# Side-chain swaps in a minibinder for an Aquimarina nuclear transport factor 2 family protein

Our target is a nuclear transport factor 2 family protein from Aquimarina.

Target sequence: MKKLLLLSVCLISFYITSGQSDKDQITETLLHYIEGTANGAPERIKKAFHKDLNLYSISNDTLSIRSGKKYISYFKEGKKRERVGKIVSIDVVNDAAIAKVEIDVPTRKRLYTDYMMLLKVKGTWKIIHKSYTHINY

Starting minibinder: MSPRVQELAKKYEAIKAVVEANDPNVNKLAFKKKMEKLVEELLEAEANVKANGGDPKALALLDLMYDFVSEQLIG

Predicted complex (target, then binder):
Amino acid sequence: MKKLLLLSVCLISFYITSGQSDKDQITETLLHYIEGTANGAPERIKKAFHKDLNLYSISNDTLSIRSGKKYISYFKEGKKRERVGKIVSIDVVNDAAIAKVEIDVPTRKRLYTDYMMLLKVKGTWKIIHKSYTHINY
Amino acid sequence: MSPRVQELAKKYEAIKAVVEANDPNVNKLAFKKKMEKLVEELLEAEANVKANGGDPKALALLDLMYDFVSEQLIG
């Protein structure tokens, strides 16, 4: 009876440790970004971002680049914003992924589309690139 | 209110006017950089006010300006 109980506990622990898919882990990383930006949680954004991440957009037909560190520095802890995030798609192969995220900002009547690239860096999925645009409604 | 906070308020009013006018001819790259600089200055000024007595009127004004300008930048 003691040996059977010990075996059951080990199996449950092993199953839990090995059970989370890459897609679930990528979703968790994307939610750190989505919720971190909506709730003023710079440490959550930092968890989602690789330290060398840049953000890319077009301004006056010209490439605009902002570092992830600079982007994070604009967030005050606890400052909430009306941002509603949706993970539209995730495509993963081995240790690389792309994701499409939509961020609705009703106060500005603006819908952002974020095109994310992710890599699994030392066992953790990180966003290494955000290119984005918006439409007005 | 300190001269620094008053200076930032003037920059804020100019930026707010441009945003509200929604002029399609604005150089968006240059304007984005101006807003980025102002957010940095607002956060620095807030830290300085907190370190020097925490004047609640100054903090309230700085927070109002931060809310508006940062919202333009966070995409």

Every structure here, and every verdict on whether a swap helps, hurts or leaves binding alone, is computed rather than measured.

## 1. E36D

We begin in the binder's second helix with E36D, which scores about level with the starting design. The glutamate forms a salt bridge with target R66 and rests against target Y74. Aspartate, one carbon shorter, gives up that bridge, but it touches target K70 and hydrogen-bonds to Y74. The trade looks even, so the starting design remains our parent, the best design so far and the one we build on.

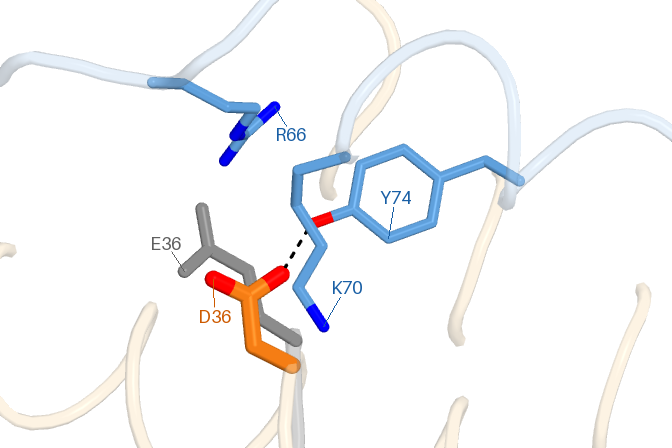
E36D with target R66, K70 and Y74; in the close-ups, the old side chain is gray, the new one orange and the target's residues blue. Throughout, dashed lines are the polar contacts of just the one model drawn; the description keeps to bonds found in a majority of the models.

## 2. L43M

Farther along that helix, L43M is predicted to be tolerated, with no gain. Leucine lies against target Y74 and K76, while the more flexible methionine keeps only K76. Apparently this particular contact with Y74 is dispensable. We keep the leucine.

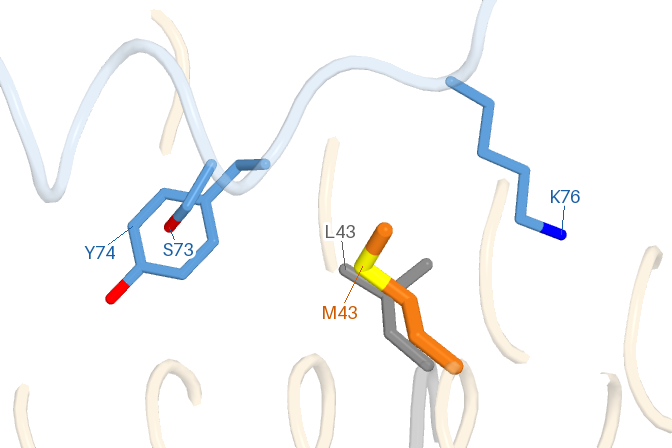
L43M beside target S73, Y74 and K76.

## 3. S70T

Now let's cross to the third helix, where S70T is predicted to bind more tightly than the parent. Serine hydrogen-bonds to target R81. Threonine preserves that bond and, with its extra methyl group, also meets target Y74. Binder Y66 and L73 settle against the same tyrosine, although binder K32 loses hydrogen bonds elsewhere. The likely benefit is snugger packing around the aromatic ring, and we carry S70T forward.

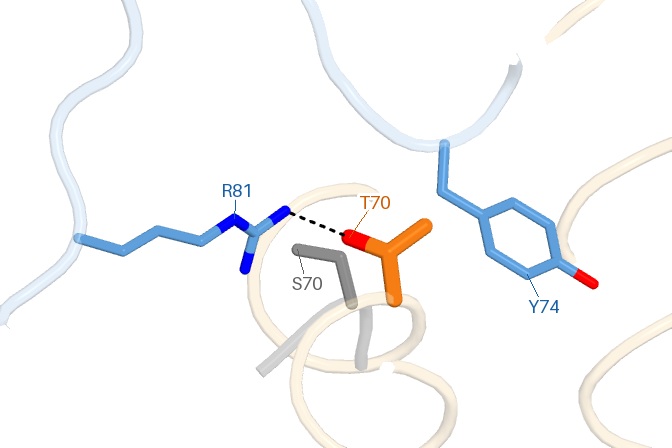
S70T with target Y74 and R81.

## 4. G75P

At the binder's very last residue, G75P leaves predicted affinity essentially unchanged. The glycine backbone hydrogen-bonds to target Y71, R83 and K130. Proline retains those bonds and lays its ring against target Y71, Y112 and Y132. You might expect that to help, and the contacts don't tell us why it doesn't. Glycine stays.

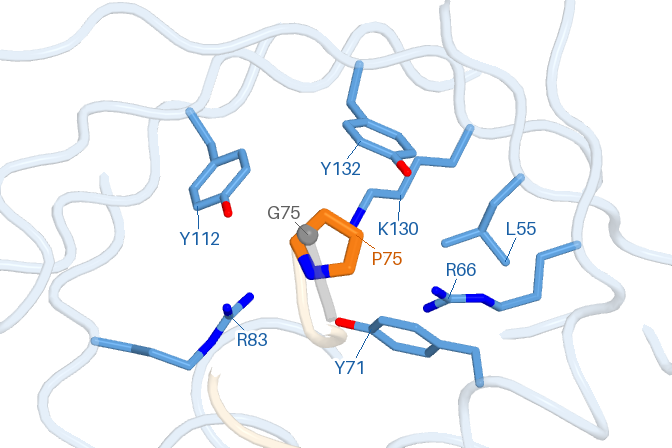
G75P among target residues including Y71, R83, Y112, K130 and Y132.

## 5. D67N

Back in the third helix, D67N scores much like the parent. Aspartate both touches target K79 and forms a salt bridge with it. Asparagine, similar in size but uncharged, stays in contact without the bridge. That suggests the charge pair contributes little here, and the parent stands.

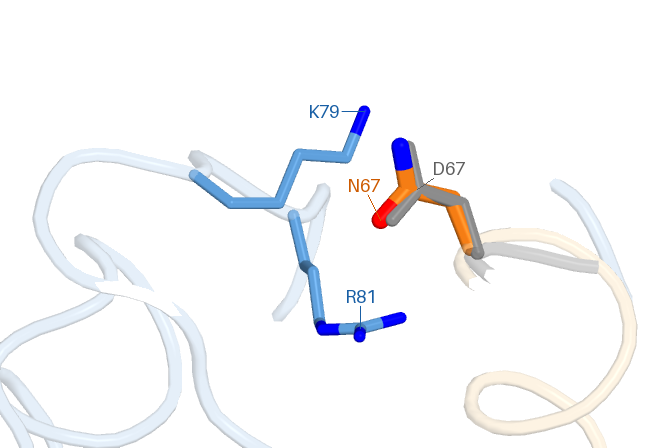
D67N near target K79 and R81.

## 6. N22D/E71K/G75P

The combination N22D/E71K/G75P is predicted to be damaging. Binder position 22, in a loop, has no lasting contact with the target either way, and proline 75 again meets the target's tyrosines. In the third helix, lysine 71 keeps the contacts with target R108 but forfeits glutamate's salt bridge to target R81.

A positive charge beside these arginines is the natural suspect, particularly as G75P alone is tolerated. Still, we can't separate its effect from that of N22D. None of these swaps goes forward.

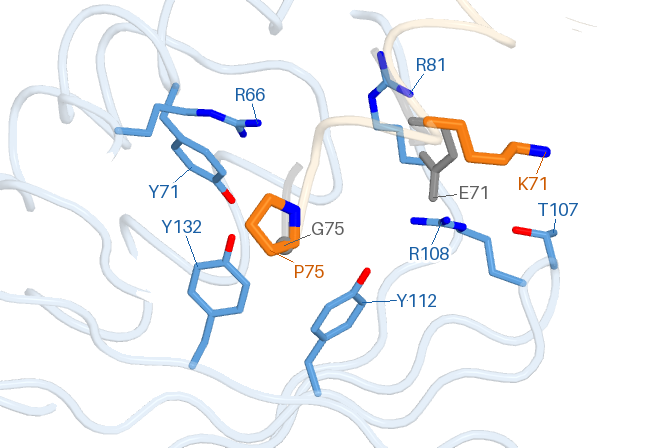
G75P and E71K with target residues including Y71, R81, R108, Y112 and Y132.

## 7. V26L/E36D/E40Q

Next comes V26L/E36D/E40Q, and this variant is superior to the parent by the score. In the loop before the second helix, valine 26 only grazes target N60, whereas leucine makes a backbone hydrogen bond to it. Aspartate 36 this time holds the salt bridge to target R66 while adding a hydrogen bond to target Y74. Glutamine 40 drops the glutamate's salt bridge to target K70 and finds no regular partner.

From this variant alone, we can't say which swap deserves the credit. All three enter the new parent.

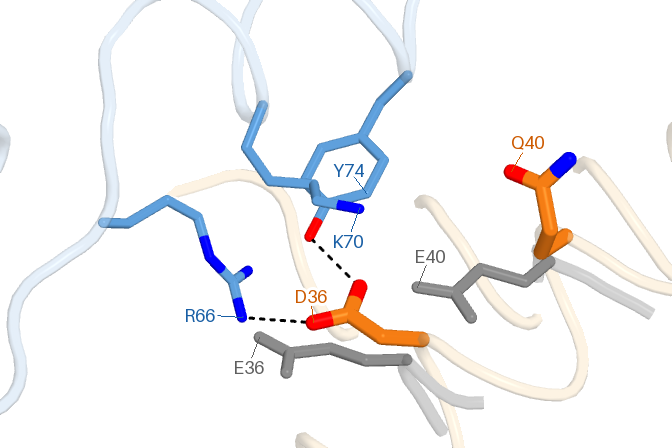
E36D and E40Q with target R66, K70 and Y74.

## 8. D36E

What happens if only position 36 goes back? D36E is predicted to bind more weakly. Like aspartate, glutamate pairs with target R66 and hydrogen-bonds to target Y74, and it even adds a salt bridge to target K70. However, binder K32 now sits near the like charge of target R66, which may offset that addition.

So the shorter acid matters in this parent, although it makes no difference in variant 1. Its advantage seems to depend on the surrounding residues. We retain D36.

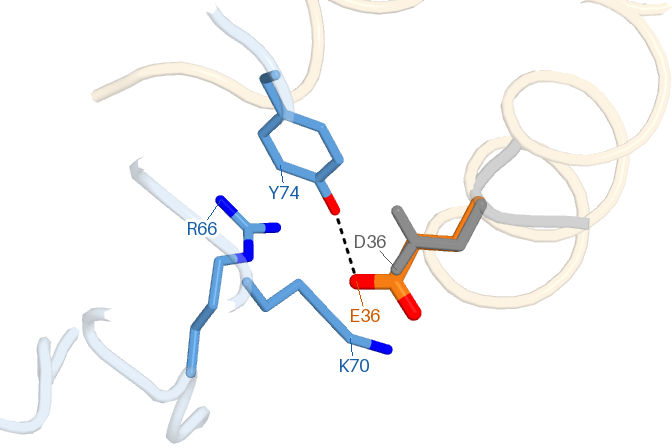
D36E facing target R66, K70 and Y74.

## 9. D67M

With D67M in the third helix, predicted affinity is higher. Methionine can't form the salt bridge to target K79, but it still lies along that lysine, and it gains both packing and a backbone hydrogen bond with target R81. Binder I74 also comes against target R83.

Remember that lysine and arginine have hydrocarbon stems beneath their charged tips. Since simply removing the charge with D67N changes little, the benefit plausibly comes from a longer, nonpolar side chain covering those stems. M67 joins the parent.

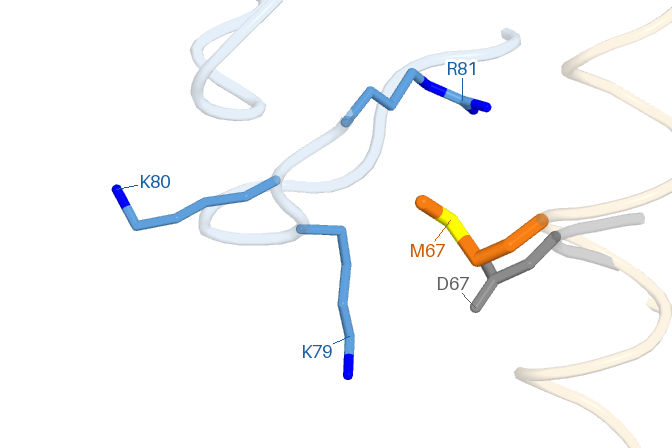
D67M alongside target K79, K80 and R81.

## 10. L26Q

Returning to the loop, we find that L26Q scores on a par with the parent. Leucine and glutamine make the same backbone hydrogen bond to target N60. A contact through the main chain may well be indifferent to which of these side chains it carries. Leucine remains.

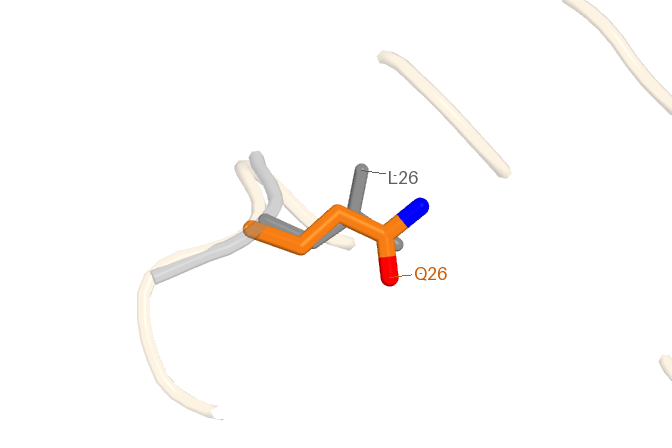
L26Q, with no target residue close enough to be drawn.

## 11. Q72L

Near the end of the third helix, Q72L is predicted to be neutral. Glutamine hydrogen-bonds to target R108, while leucine, lacking a polar tip, merely brushes it. We can infer that this bond adds little, perhaps because water is an equally good partner. The parent is unchanged.

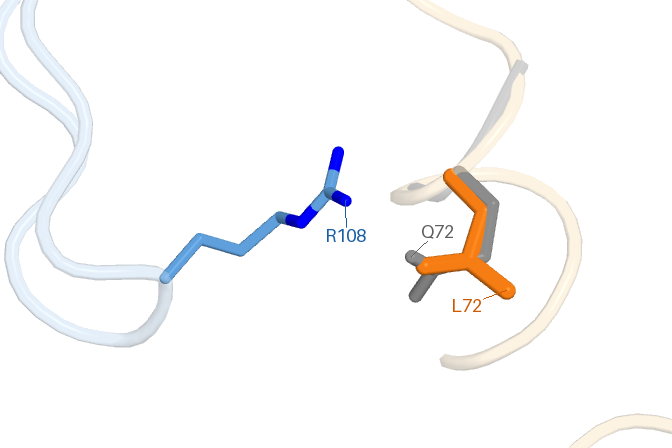
Q72L next to target R108.

## 12. N27Q

The loop swap N27Q scores below the parent. Asparagine has only a glancing contact with target N60, and glutamine is just as marginal against target S59 and N60. But consider the neighbors: binder L26 and K28 both lose their backbone hydrogen bonds to N60, and K28 loses its packing there too. Asparagine often stabilizes turns and helix starts, so it may be holding this stretch in position. We keep N27.

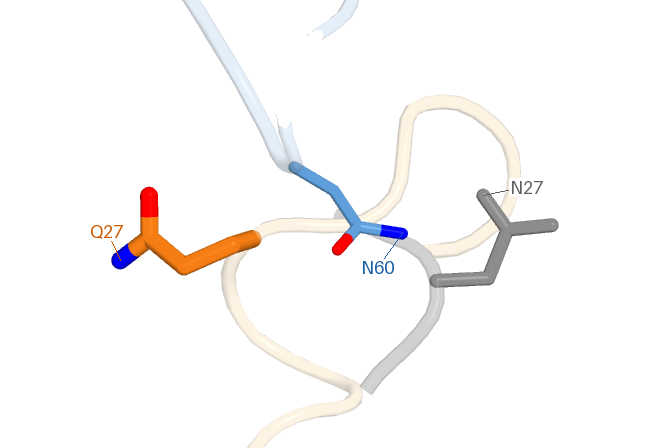
N27Q near target N60, with the old binder laid onto the new pose.

## 13. L73N

At the tip of the third helix, L73N is predicted to bind far more weakly. Leucine sits against target Y74. Asparagine still reaches that ring, and it adds packing and a backbone hydrogen bond with target R66, while binder I74 loses touch with target R83.

Those contacts hardly explain so large a drop. One reasonable reading is that a polar amide is costly to strip of water and a poor substitute for leucine against an aromatic ring. L73 stays.

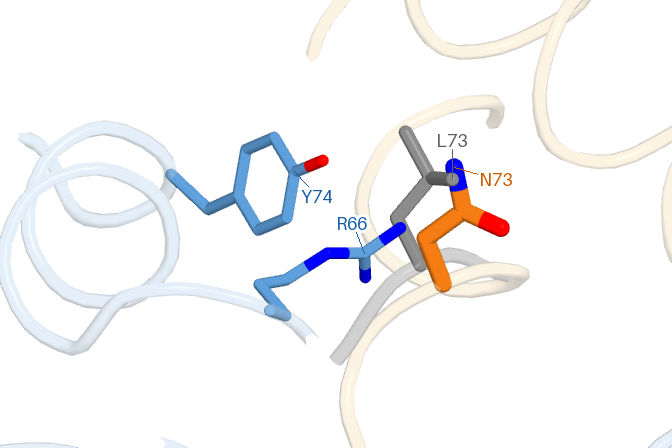
L73N with target R66 and Y74.

## 14. I74M

One residue on, in the binder's tail, I74M is inferior by the score. Isoleucine nestles among target Y71, Y74, F75, R81 and R83. Methionine keeps most of that company and gains a backbone hydrogen bond to target Y112, but it loses the target's Y74. The compact, branched side chain probably fills this site better than a flexible, linear one, and we keep isoleucine.

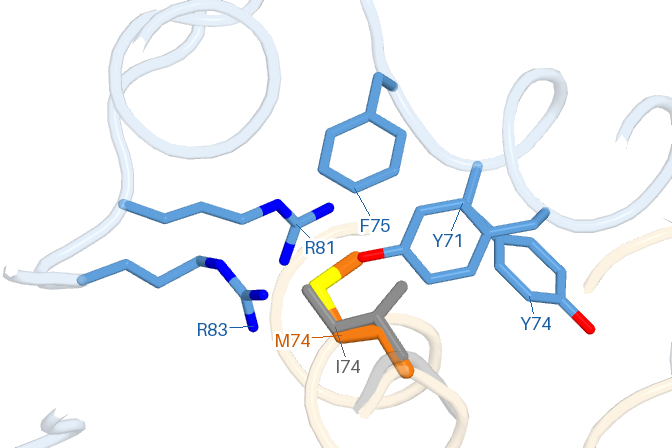
I74M surrounded by target Y71, Y74, F75, R81 and R83.

## 15. M67D/E71K/G75P

For M67D/E71K/G75P, predicted affinity is much lower than the parent's. Aspartate 67 recovers its salt bridge with target K79 but surrenders methionine's contacts with target R81. Lysine 71 touches target T107 and R108 but loses the salt bridge to that same R81. Proline 75 once more adds contacts with the target's tyrosines.

This undoes the swap from variant 9 and repeats part of variant 6, so a loosened hold on R81 is a consistent explanation, though we can't apportion the loss. The parent stands.

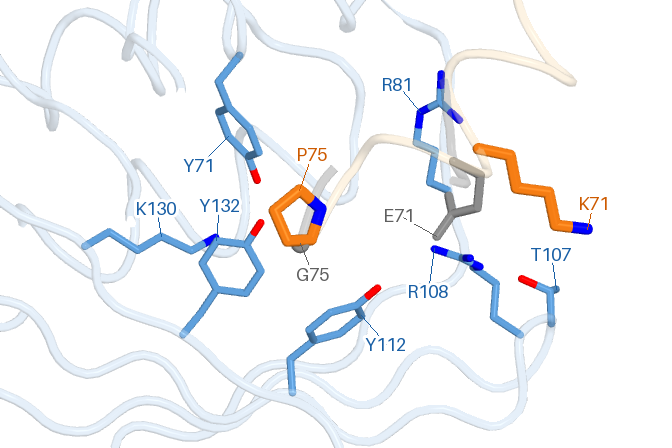
G75P and E71K with target Y71, R81, T107, R108, Y112, K130 and Y132.

## 16. K28H

At the start of the second helix, K28H makes no appreciable difference to the score. Histidine, like lysine, leans on target N60 and hydrogen-bonds to it through the backbone. A full positive charge appears unnecessary here, but with nothing gained, lysine stays.

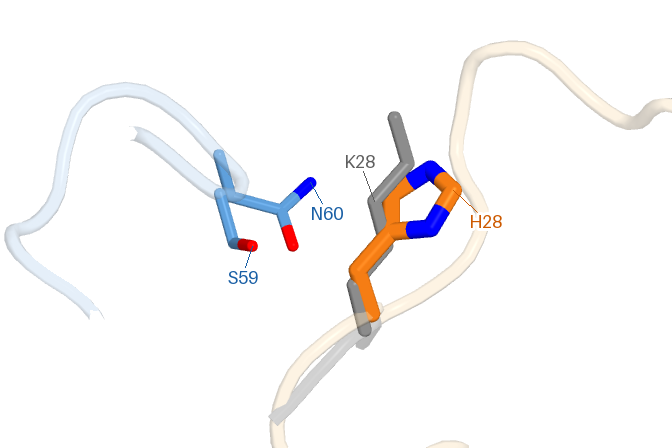
K28H beside target S59 and N60.

## The resulting design

The best design overall carries V26L/E36D/E40Q/D67M/S70T. It scores far above the starting design, and its interface is predicted with confidence.

Final sequence: MSPRVQELAKKYEAIKAVVEANDPNLNKLAFKKKMDKLVQELLEAEANVKANGGDPKALALLDLMYMFVTEQLIG

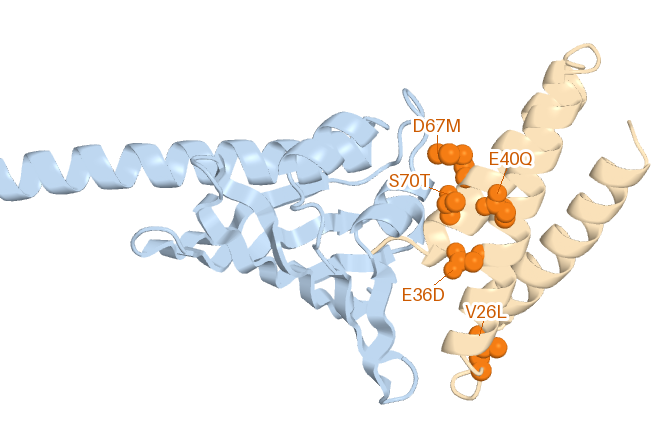
The whole final complex, with the target pale blue, the binder pale orange and the side chains that differ from the start as orange spheres.

## What this target wants from a binder

So what should you take away? The predictions favor well-fitted nonpolar side chains around target Y74 and along the stems of target K79 and R81. On the binder, that means methionine at 67, threonine at 70, leucine at 73 and branched isoleucine at 74. Binder Y66 shares this patch, though no variant tests it.

Around that center, the predictions favor selected acids: a short one at binder position 36, reaching target R66 and Y74 in the final background, and probably glutamate at 71, facing target R81. They also favor asparagine at binder position 27, which seems to support its neighbors' backbone bonds to target N60. Binder positions 26, 28, 43, 72 and 75 are more forgiving, each tolerating an alternative.

The predictions argue against a polar amide at binder position 73, methionine at 74, lengthening the side chain at 27 or 36 in this design and, on the evidence of combined swaps only, a positive charge at 71. Extra salt bridges and hydrogen bonds don't reliably raise predicted affinity for this target, so look first at how each side chain fits the surface it covers.